Student: What surface does this nanobody cover on its target, a stress-response A/B barrel domain-containing protein?

The target sequence: MTITHIVSFRYANSVSEAERNKYFDELLALKHTCLRDGKPYIRALVGGCANTSPEGAGKGFDHTFVVTFASADDVKHYLETDDVHMEFASRVKPLLADAFIYDFETVEA

The starting nanobody: QLQLVESGGGLVQAGGSMRLSCAASRNIIYNDLGWHRQAPGKQRELVAKIIGGVISYADSVKGRFTISRDNTKNTVYLQMNSLKVEDTAVYYCAATIGLSDTAYWGQGTQVTVSS

The predicted pose of the binder on its target:
């Protein structure tokens, strides 16, 4: 069952725009650099740098990403075993004032 | 699933020292790590943590306790010196994965400091 993983970052005020953009680009690159058994396993990964909603209501988050996995096992690998993702997460986590994480089994209309 | 097992607890006299160990079932090089404790009738409290390579301590243990890790042994340590009766508690090892505060916990090891 396909899993959609949504993650939003709100950076601490001390983190520069250049540094924020660096991590944005690095997270996008995970689609290709994160491997399982030597092969990419992230089905889709998109991100945005700004809330363009006319309604606003972005809760102050700076970056949002939507990641698609083929299975819950791939999500578990991503979180618990994937050294590329885990190393990235360990560097970005101390720079965040807040994070939003929401996963669900994908249902299409 | 990451499993954590604490050891090294026991009875010690006030002013003494004790070293706790926490064995992890897999490497913990990228995990945030911590020691917490819970005294009878009290809430579990943070004692020491390593987040992104930065070490911090609760005020009540600064200068007396030292957290460390050995990534080659997948082990986290808590060196406790100058122990006080108020340090009596069950001590828990914790590890977080990813960006969340959700932690894997050990089952705990009892530390009893007698006067």
């Amino acid at each position: 069952m396909t899993i959609t993983h949504i993650v939003s970052f709100r950076y601490a005020n001390s983190v520069s725009e250049a540094e924020r953009n660096k991590y944005f680009d690095e997270l996008l690159a995970l689609k290709h650099t994160c491997l399982r058994d030597g092969k990419p396993y992230i089905r889709a990964l998109v991100g945005g740098c700004a809330n363009t909603s006319p309604e606003g209501a972005g809760k102050g988050f700076d970056h949002t990403f939507v990641v698609t996995f083929a299975s819950a096992d791939d999500v578990k690998h991503y979180l618990e075993t994937d050294d590329v993702h885990m190393e990235f997460a360990s560097r970005v986590k101390p720079l965040l004032a807040d994070a939003f994480i929401y996963d669900f089994e994908t249902v299409e209309a | 699933q990451l499993q954590l097992v604490e050891s090294g607890g026991g009875l010690v006299q006030a002013g003494g020292s004790m070293r706790l160990s926490c064995a992890a079932s897999r490497n913990i090089i990228y995990n945030d790590l911590g020691w917490h404790r819970q005294a009878p009738g009290k809430q579990r409290e943070l004692v020491a943590k390593i987040i992104g390579g930065v070490i911090s301590y609760a005020d009540s243990v600064k200068g007396r306790f030292t957290i460390s890790r050995d990534n080659t042994k997948n082990t986290v340590y808590l060196q406790m010196n100058s122990l006080k009766v108020e340090d009596t508690a069950v001590y828990y090892c914790a590890a977080t994965i990813g960006l969340s505060d959700t932690a894997y916990w050990g089952q705990g090891t009892q530390v009893t400091v007698s006067s």

Tutor: It covers a mostly helical stretch, from target L79 to L96, along with F9 on a strand. Acidic E80, D83 and E87 come early in that stretch, and basic K93 later. Numbering runs sequentially along each chain, with no antibody scheme. All structures and binding outcomes here are computed predictions, not measurements.

Student: The starting design is the incumbent, and the first candidate carries the binder edit G98F. Keep or toss?

Tutor: Toss; predicted binding worsens. This CDR3 glycine only grazes target A89 and K93, and with phenylalanine the binder cannot be placed reliably. The loop may lack room for a ring, or need glycine's backbone freedom.

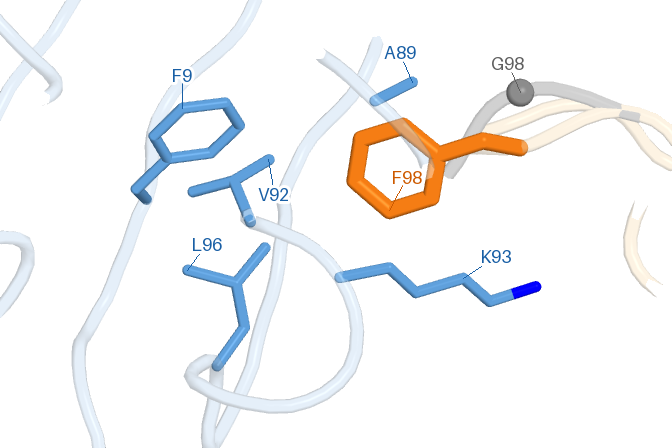
G98F is shown near target A89, V92 and K93, with the old side chain gray, the new one orange and target residues blue. Dashes in these pictures mark polar contacts in a single prediction; some don't hold up in repeat predictions, and the text doesn't count them.

Student: Do R26K, G98P and S100T together reduce the binder's hold?

Tutor: Yes, the predicted hold is reduced. In the incumbent, R26 in CDR1 forms a salt bridge with target E80 and a hydrogen bond to T81, while S100 in CDR3 makes a backbone hydrogen bond to target K93. The candidate has no dependable pose. Losing binder G98 again is a possible cause, but the edits cannot be separated.

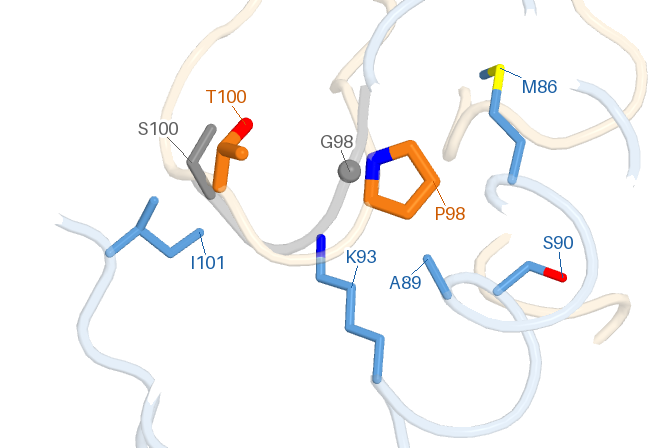
G98P and S100T are shown with target A89, S90 and K93.

Student: What happens to binding if we go with D32E?

Tutor: It is predicted to improve, making this the incumbent. The CDR1 residue keeps its salt bridge with target K93, and binder G98 gains a backbone hydrogen bond to the same lysine. Glutamate's extra methylene may let the charges pair in a position that also suits CDR3.

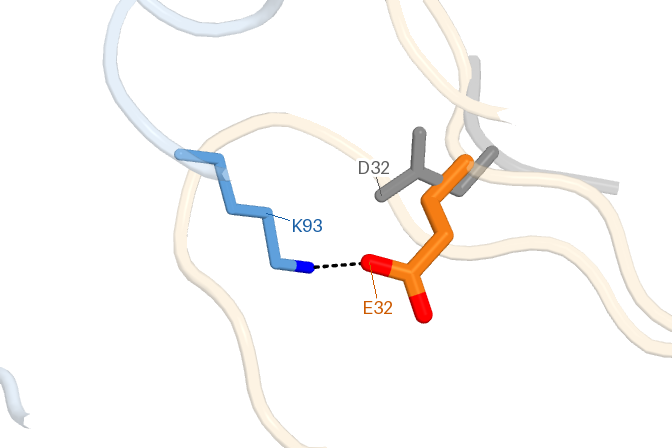
D32E is shown beside target K93.

Student: How would I97N change engagement with the target?

Tutor: It leaves modelled engagement about unchanged, so the incumbent stays. The CDR3 isoleucine rests against target E80 and M86, whereas asparagine only skims those two and L79. That hydrophobic packing apparently contributes little.

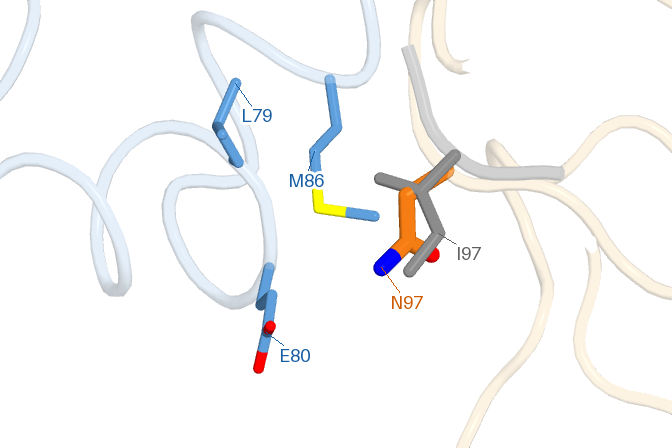
I97N is shown with target L79, E80 and M86.

Student: Is the combination of I51D, T96E and L99W enhancing, neutral or detrimental for affinity?

Tutor: Strongly detrimental, in the prediction. In the incumbent, I51 in CDR2 lies against target S90, K93 and P94. In CDR3, T96 hydrogen-bonds to target K93, and binder L99 nestles among target F9, K93, L96 and I101. No trustworthy pose remains afterward. Burying new charges or fitting a bulky tryptophan could each be costly.

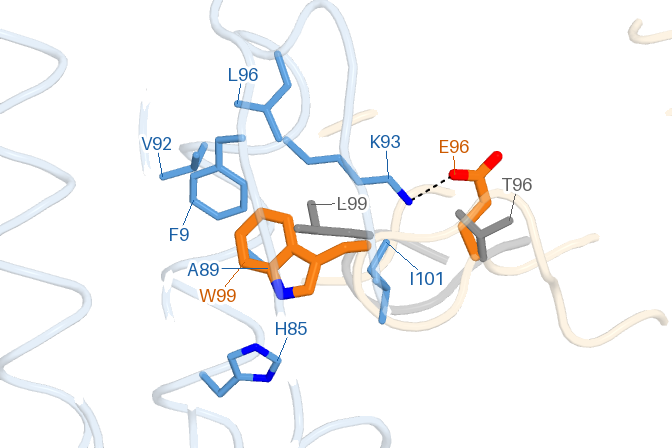
L99W and T96E are shown with target F9, K93, L96 and I101.

Student: Is Y30K a gain or a loss?

Tutor: A large predicted loss. The CDR1 tyrosine lies across target D83, M86 and E87, and the lysine candidate finds no convincing placement. A positive charge looks suitable beside two acids, but it probably cannot replace the ring's broad packing surface.

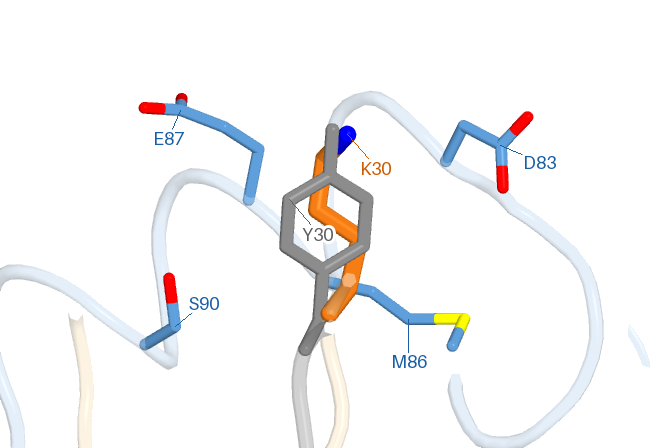
Y30K is shown with target D83, M86 and E87.

Student: And Y30D: keep or toss?

Tutor: Toss; computed binding is far worse, again without a reliable pose. Aspartate might be repelled by target D83 and E87. Since both charges fare badly, though, the simpler inference is that the tyrosine's packing matters.

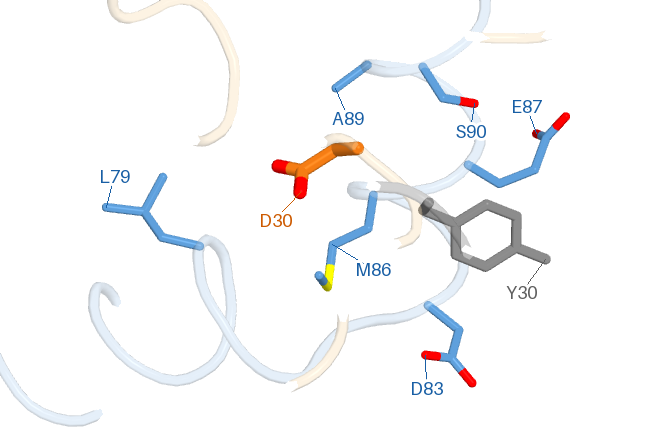
Y30D is shown with target D83, M86, E87 and S90.

Student: Does D101G loosen the hold?

Tutor: Yes, the expected hold is weaker. Neither residue at this CDR3 position touches the target consistently, yet binder S100 loses its backbone hydrogen bond to target K93. Glycine may make the loop too flexible, though the contacts do not establish the cause.

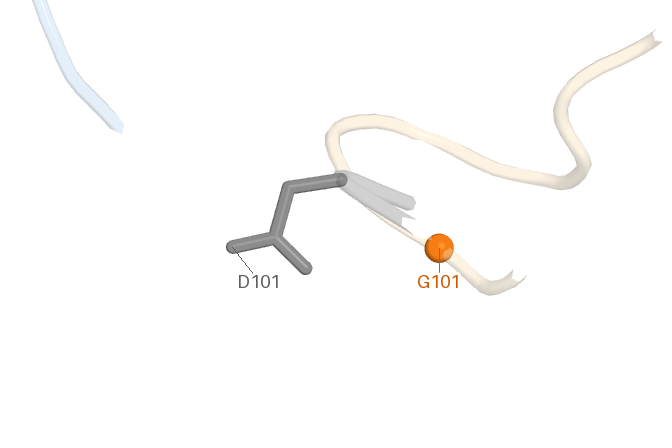
D101G is shown with no target residue close enough to draw.

Student: What happens with G52S?

Tutor: Predicted binding improves, and G52S joins D32E in the incumbent. The CDR2 glycine hardly reaches target S90, while serine sits against it, plausibly filling a small gap. Binder S100 loses its backbone hydrogen bond to target K93 here too, so that bond seems dispensable.

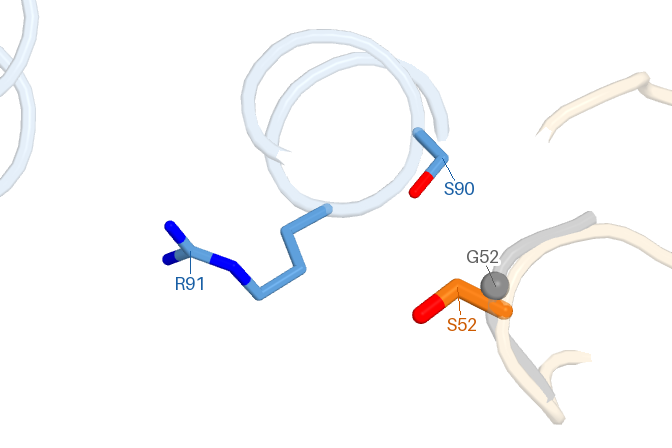
G52S is shown beside target S90 and R91.

Student: How would I51S, S52Q and S100Q change engagement?

Tutor: They greatly weaken modelled engagement. Beforehand, binder I51 and S52 both press on target S90, with I51 also covering target K93 and P94, while binder S100 just brushes that lysine. The new pose is too uncertain to read. Shrinking one CDR2 side chain and enlarging its neighbor may spoil the fit, but no single edit can be blamed.

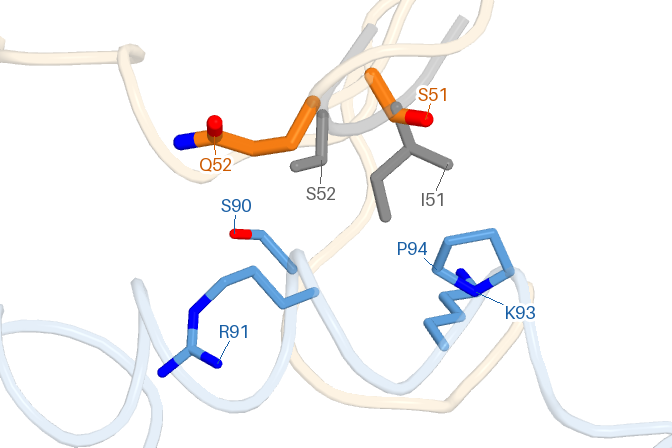
I51S and S52Q are shown with target S90, R91, K93 and P94.

Student: How would you classify the effect of I51F alone?

Tutor: Severely detrimental to predicted affinity. Isoleucine's fit against target S90, K93 and P94 gives way to an unresolved pose. Phenylalanine is also hydrophobic, which suggests that this position depends on size and shape.

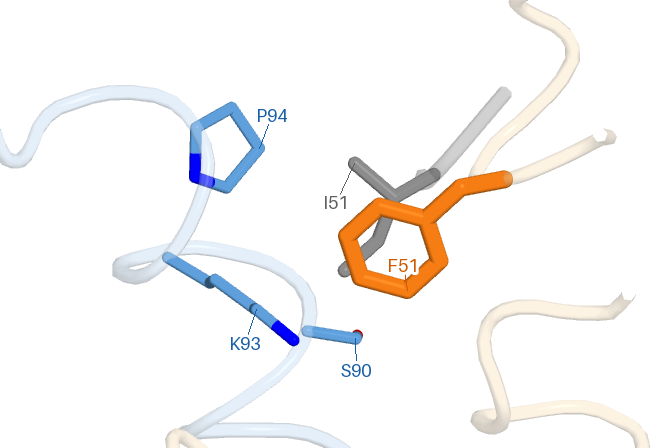
I51F is shown with target S90, K93 and P94.

Student: Is the L99F candidate a gain or a loss?

Tutor: A predicted gain, and it becomes the incumbent. Phenylalanine retains leucine's contacts with target F9, K93, L96 and I101, and adds A89 and V92. The ring appears to fill this largely hydrophobic patch between helix and strands more completely.

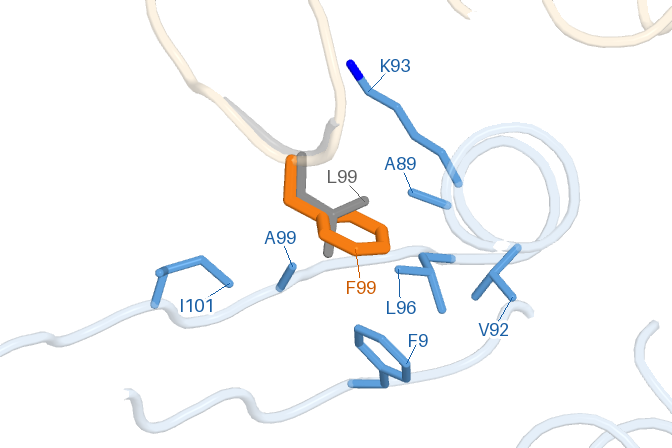
L99F is shown among target F9, A89, V92, K93, L96 and I101.

Student: I51Y: keep or toss?

Tutor: Toss; predicted binding worsens sharply. Tyrosine still meets target S90, K93 and P94. Binder R26 and S52 even gain hydrogen bonds to the target backbone, and binder I97 gains packing against target E80. However, binder V54 loses target P94, and binder T96 loses its hydrogen bond to target K93. The ring may shift its neighbors into a poorer fit despite those added contacts.

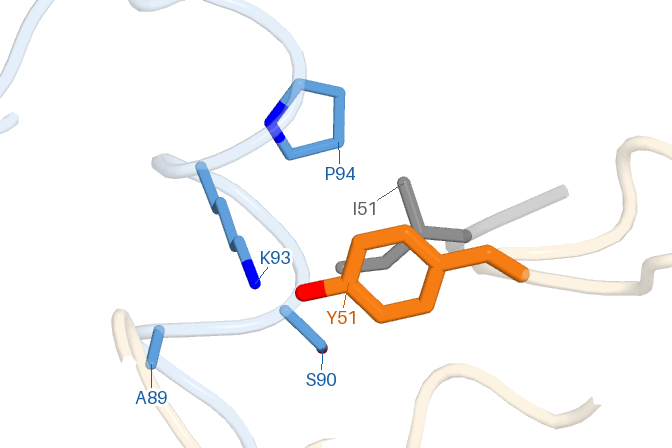
I51Y is shown with target A89, S90, K93 and P94.

Student: Do E32Q, I51L and V54L reduce the hold?

Tutor: Yes, the computed hold is much reduced. Glutamine touches target K93 but cannot form the salt bridge, while both CDR2 leucines keep their predecessors' partners. Elsewhere, binder S52 loses target S90, binder I97 loses target M86, and the backbone bond to target K93 passes from binder G98 to S100. New contacts with target E80 and F88 do not compensate. The missing charge is a reasonable suspect, but it is not isolated.

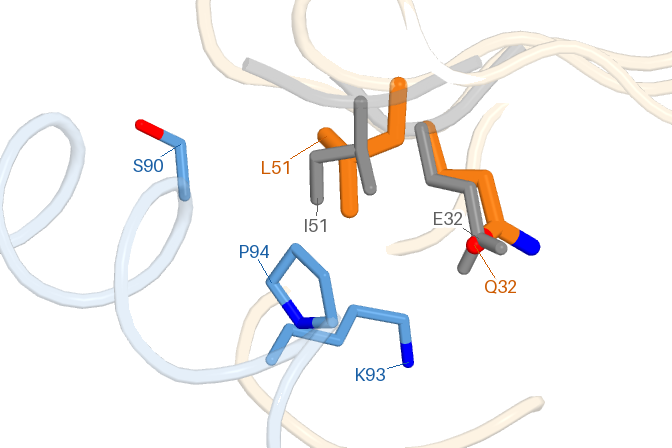
I51L and E32Q are shown with target S90, K93 and P94.

Student: What happens if we go with N31Y, T96I and I97R?

Tutor: Binding is predicted to improve, and all three enter the incumbent. Binder R97 keeps the contact with target M86, adds packing and a salt bridge with E80, and hydrogen-bonds to the backbone of L79. In CDR1, Y31 grazes target M86, where asparagine had no stable contact. Binder I96 gives up threonine's hydrogen bond and only brushes target K93. Arginine's reach and charge offer a plausible explanation, although the credit belongs to the set.

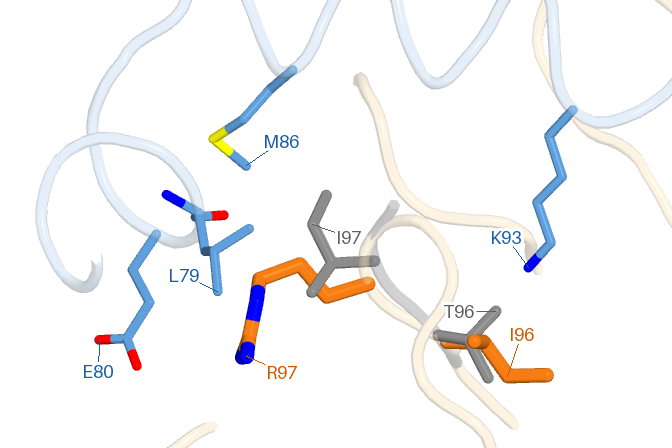
I97R and T96I are shown with target L79, E80, M86 and K93.

Student: How would T102D change engagement?

Tutor: Predicted engagement is roughly unchanged, so the edit is not carried forward. Neither CDR3 residue makes lasting contact with the target. Binder R97 loses its salt bridge with target E80, which cautions against treating that bridge as essential.

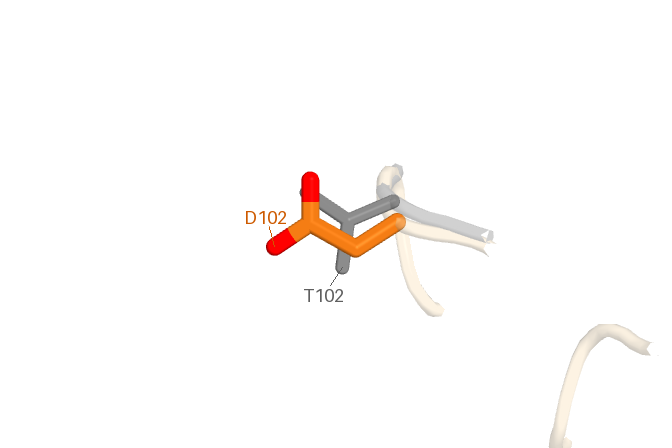
T102D is shown with no target residue near enough to draw.

Student: Is S56N enhancing, neutral or detrimental?

Tutor: About neutral for predicted affinity, and the incumbent stays. Neither serine nor asparagine at this CDR2 position steadily contacts the target, so the polar swap probably has little to disturb.

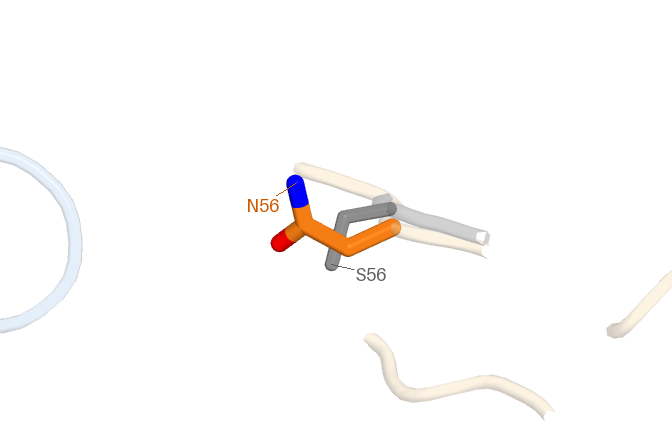
S56N is shown without target residues, as none lies close enough.

Student: Which design is best overall?

Tutor: The incumbent carrying N31Y, D32E, G52S, T96I, I97R and L99F. It is predicted to bind far better than the start, and its interface is modelled with confidence.

Its sequence: QLQLVESGGGLVQAGGSMRLSCAASRNIIYYELGWHRQAPGKQRELVAKIISGVISYADSVKGRFTISRDNTKNTVYLQMNSLKVEDTAVYYCAAIRGFSDTAYWGQGTQVTVSS

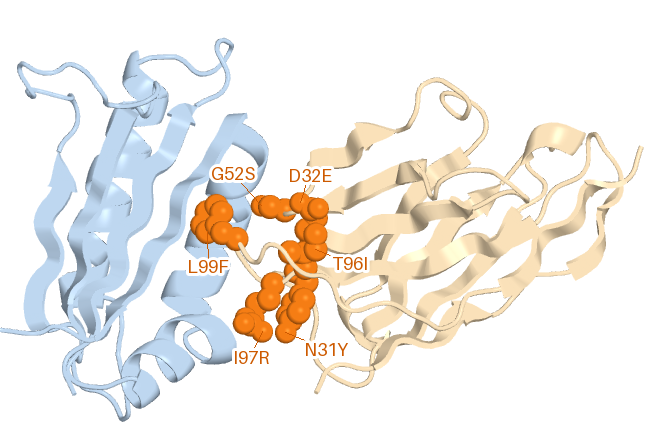
The whole final complex is shown with the target pale blue, the binder pale orange and side chains that differ from the start as orange spheres.

Student: What does this target want from a binder?

Tutor: The predictions favor surrounding target K93, with a salt bridge from binder E32 and a backbone hydrogen bond from binder G98. Beside that, they favor phenylalanine at binder position 99 for the hydrophobic patch of target F9, A89, V92, L96 and I101, and tyrosine at binder position 30 across target D83, M86, E87 and S90.

In CDR2 they favor compact side chains: I51 against target S90, K93 and P94, and binder S52 against target S90 and R91, with binder V54 also resting on target P94. Arginine at binder position 97 suits target L79, E80 and M86, though its benefit appears only in combination.

They disfavor aromatic rings at binder position 51, either charge in place of Y30, bulk at G98 and glycine at position 101. Keeping the negative charge at binder position 32 also looks prudent, although that evidence comes from grouped edits.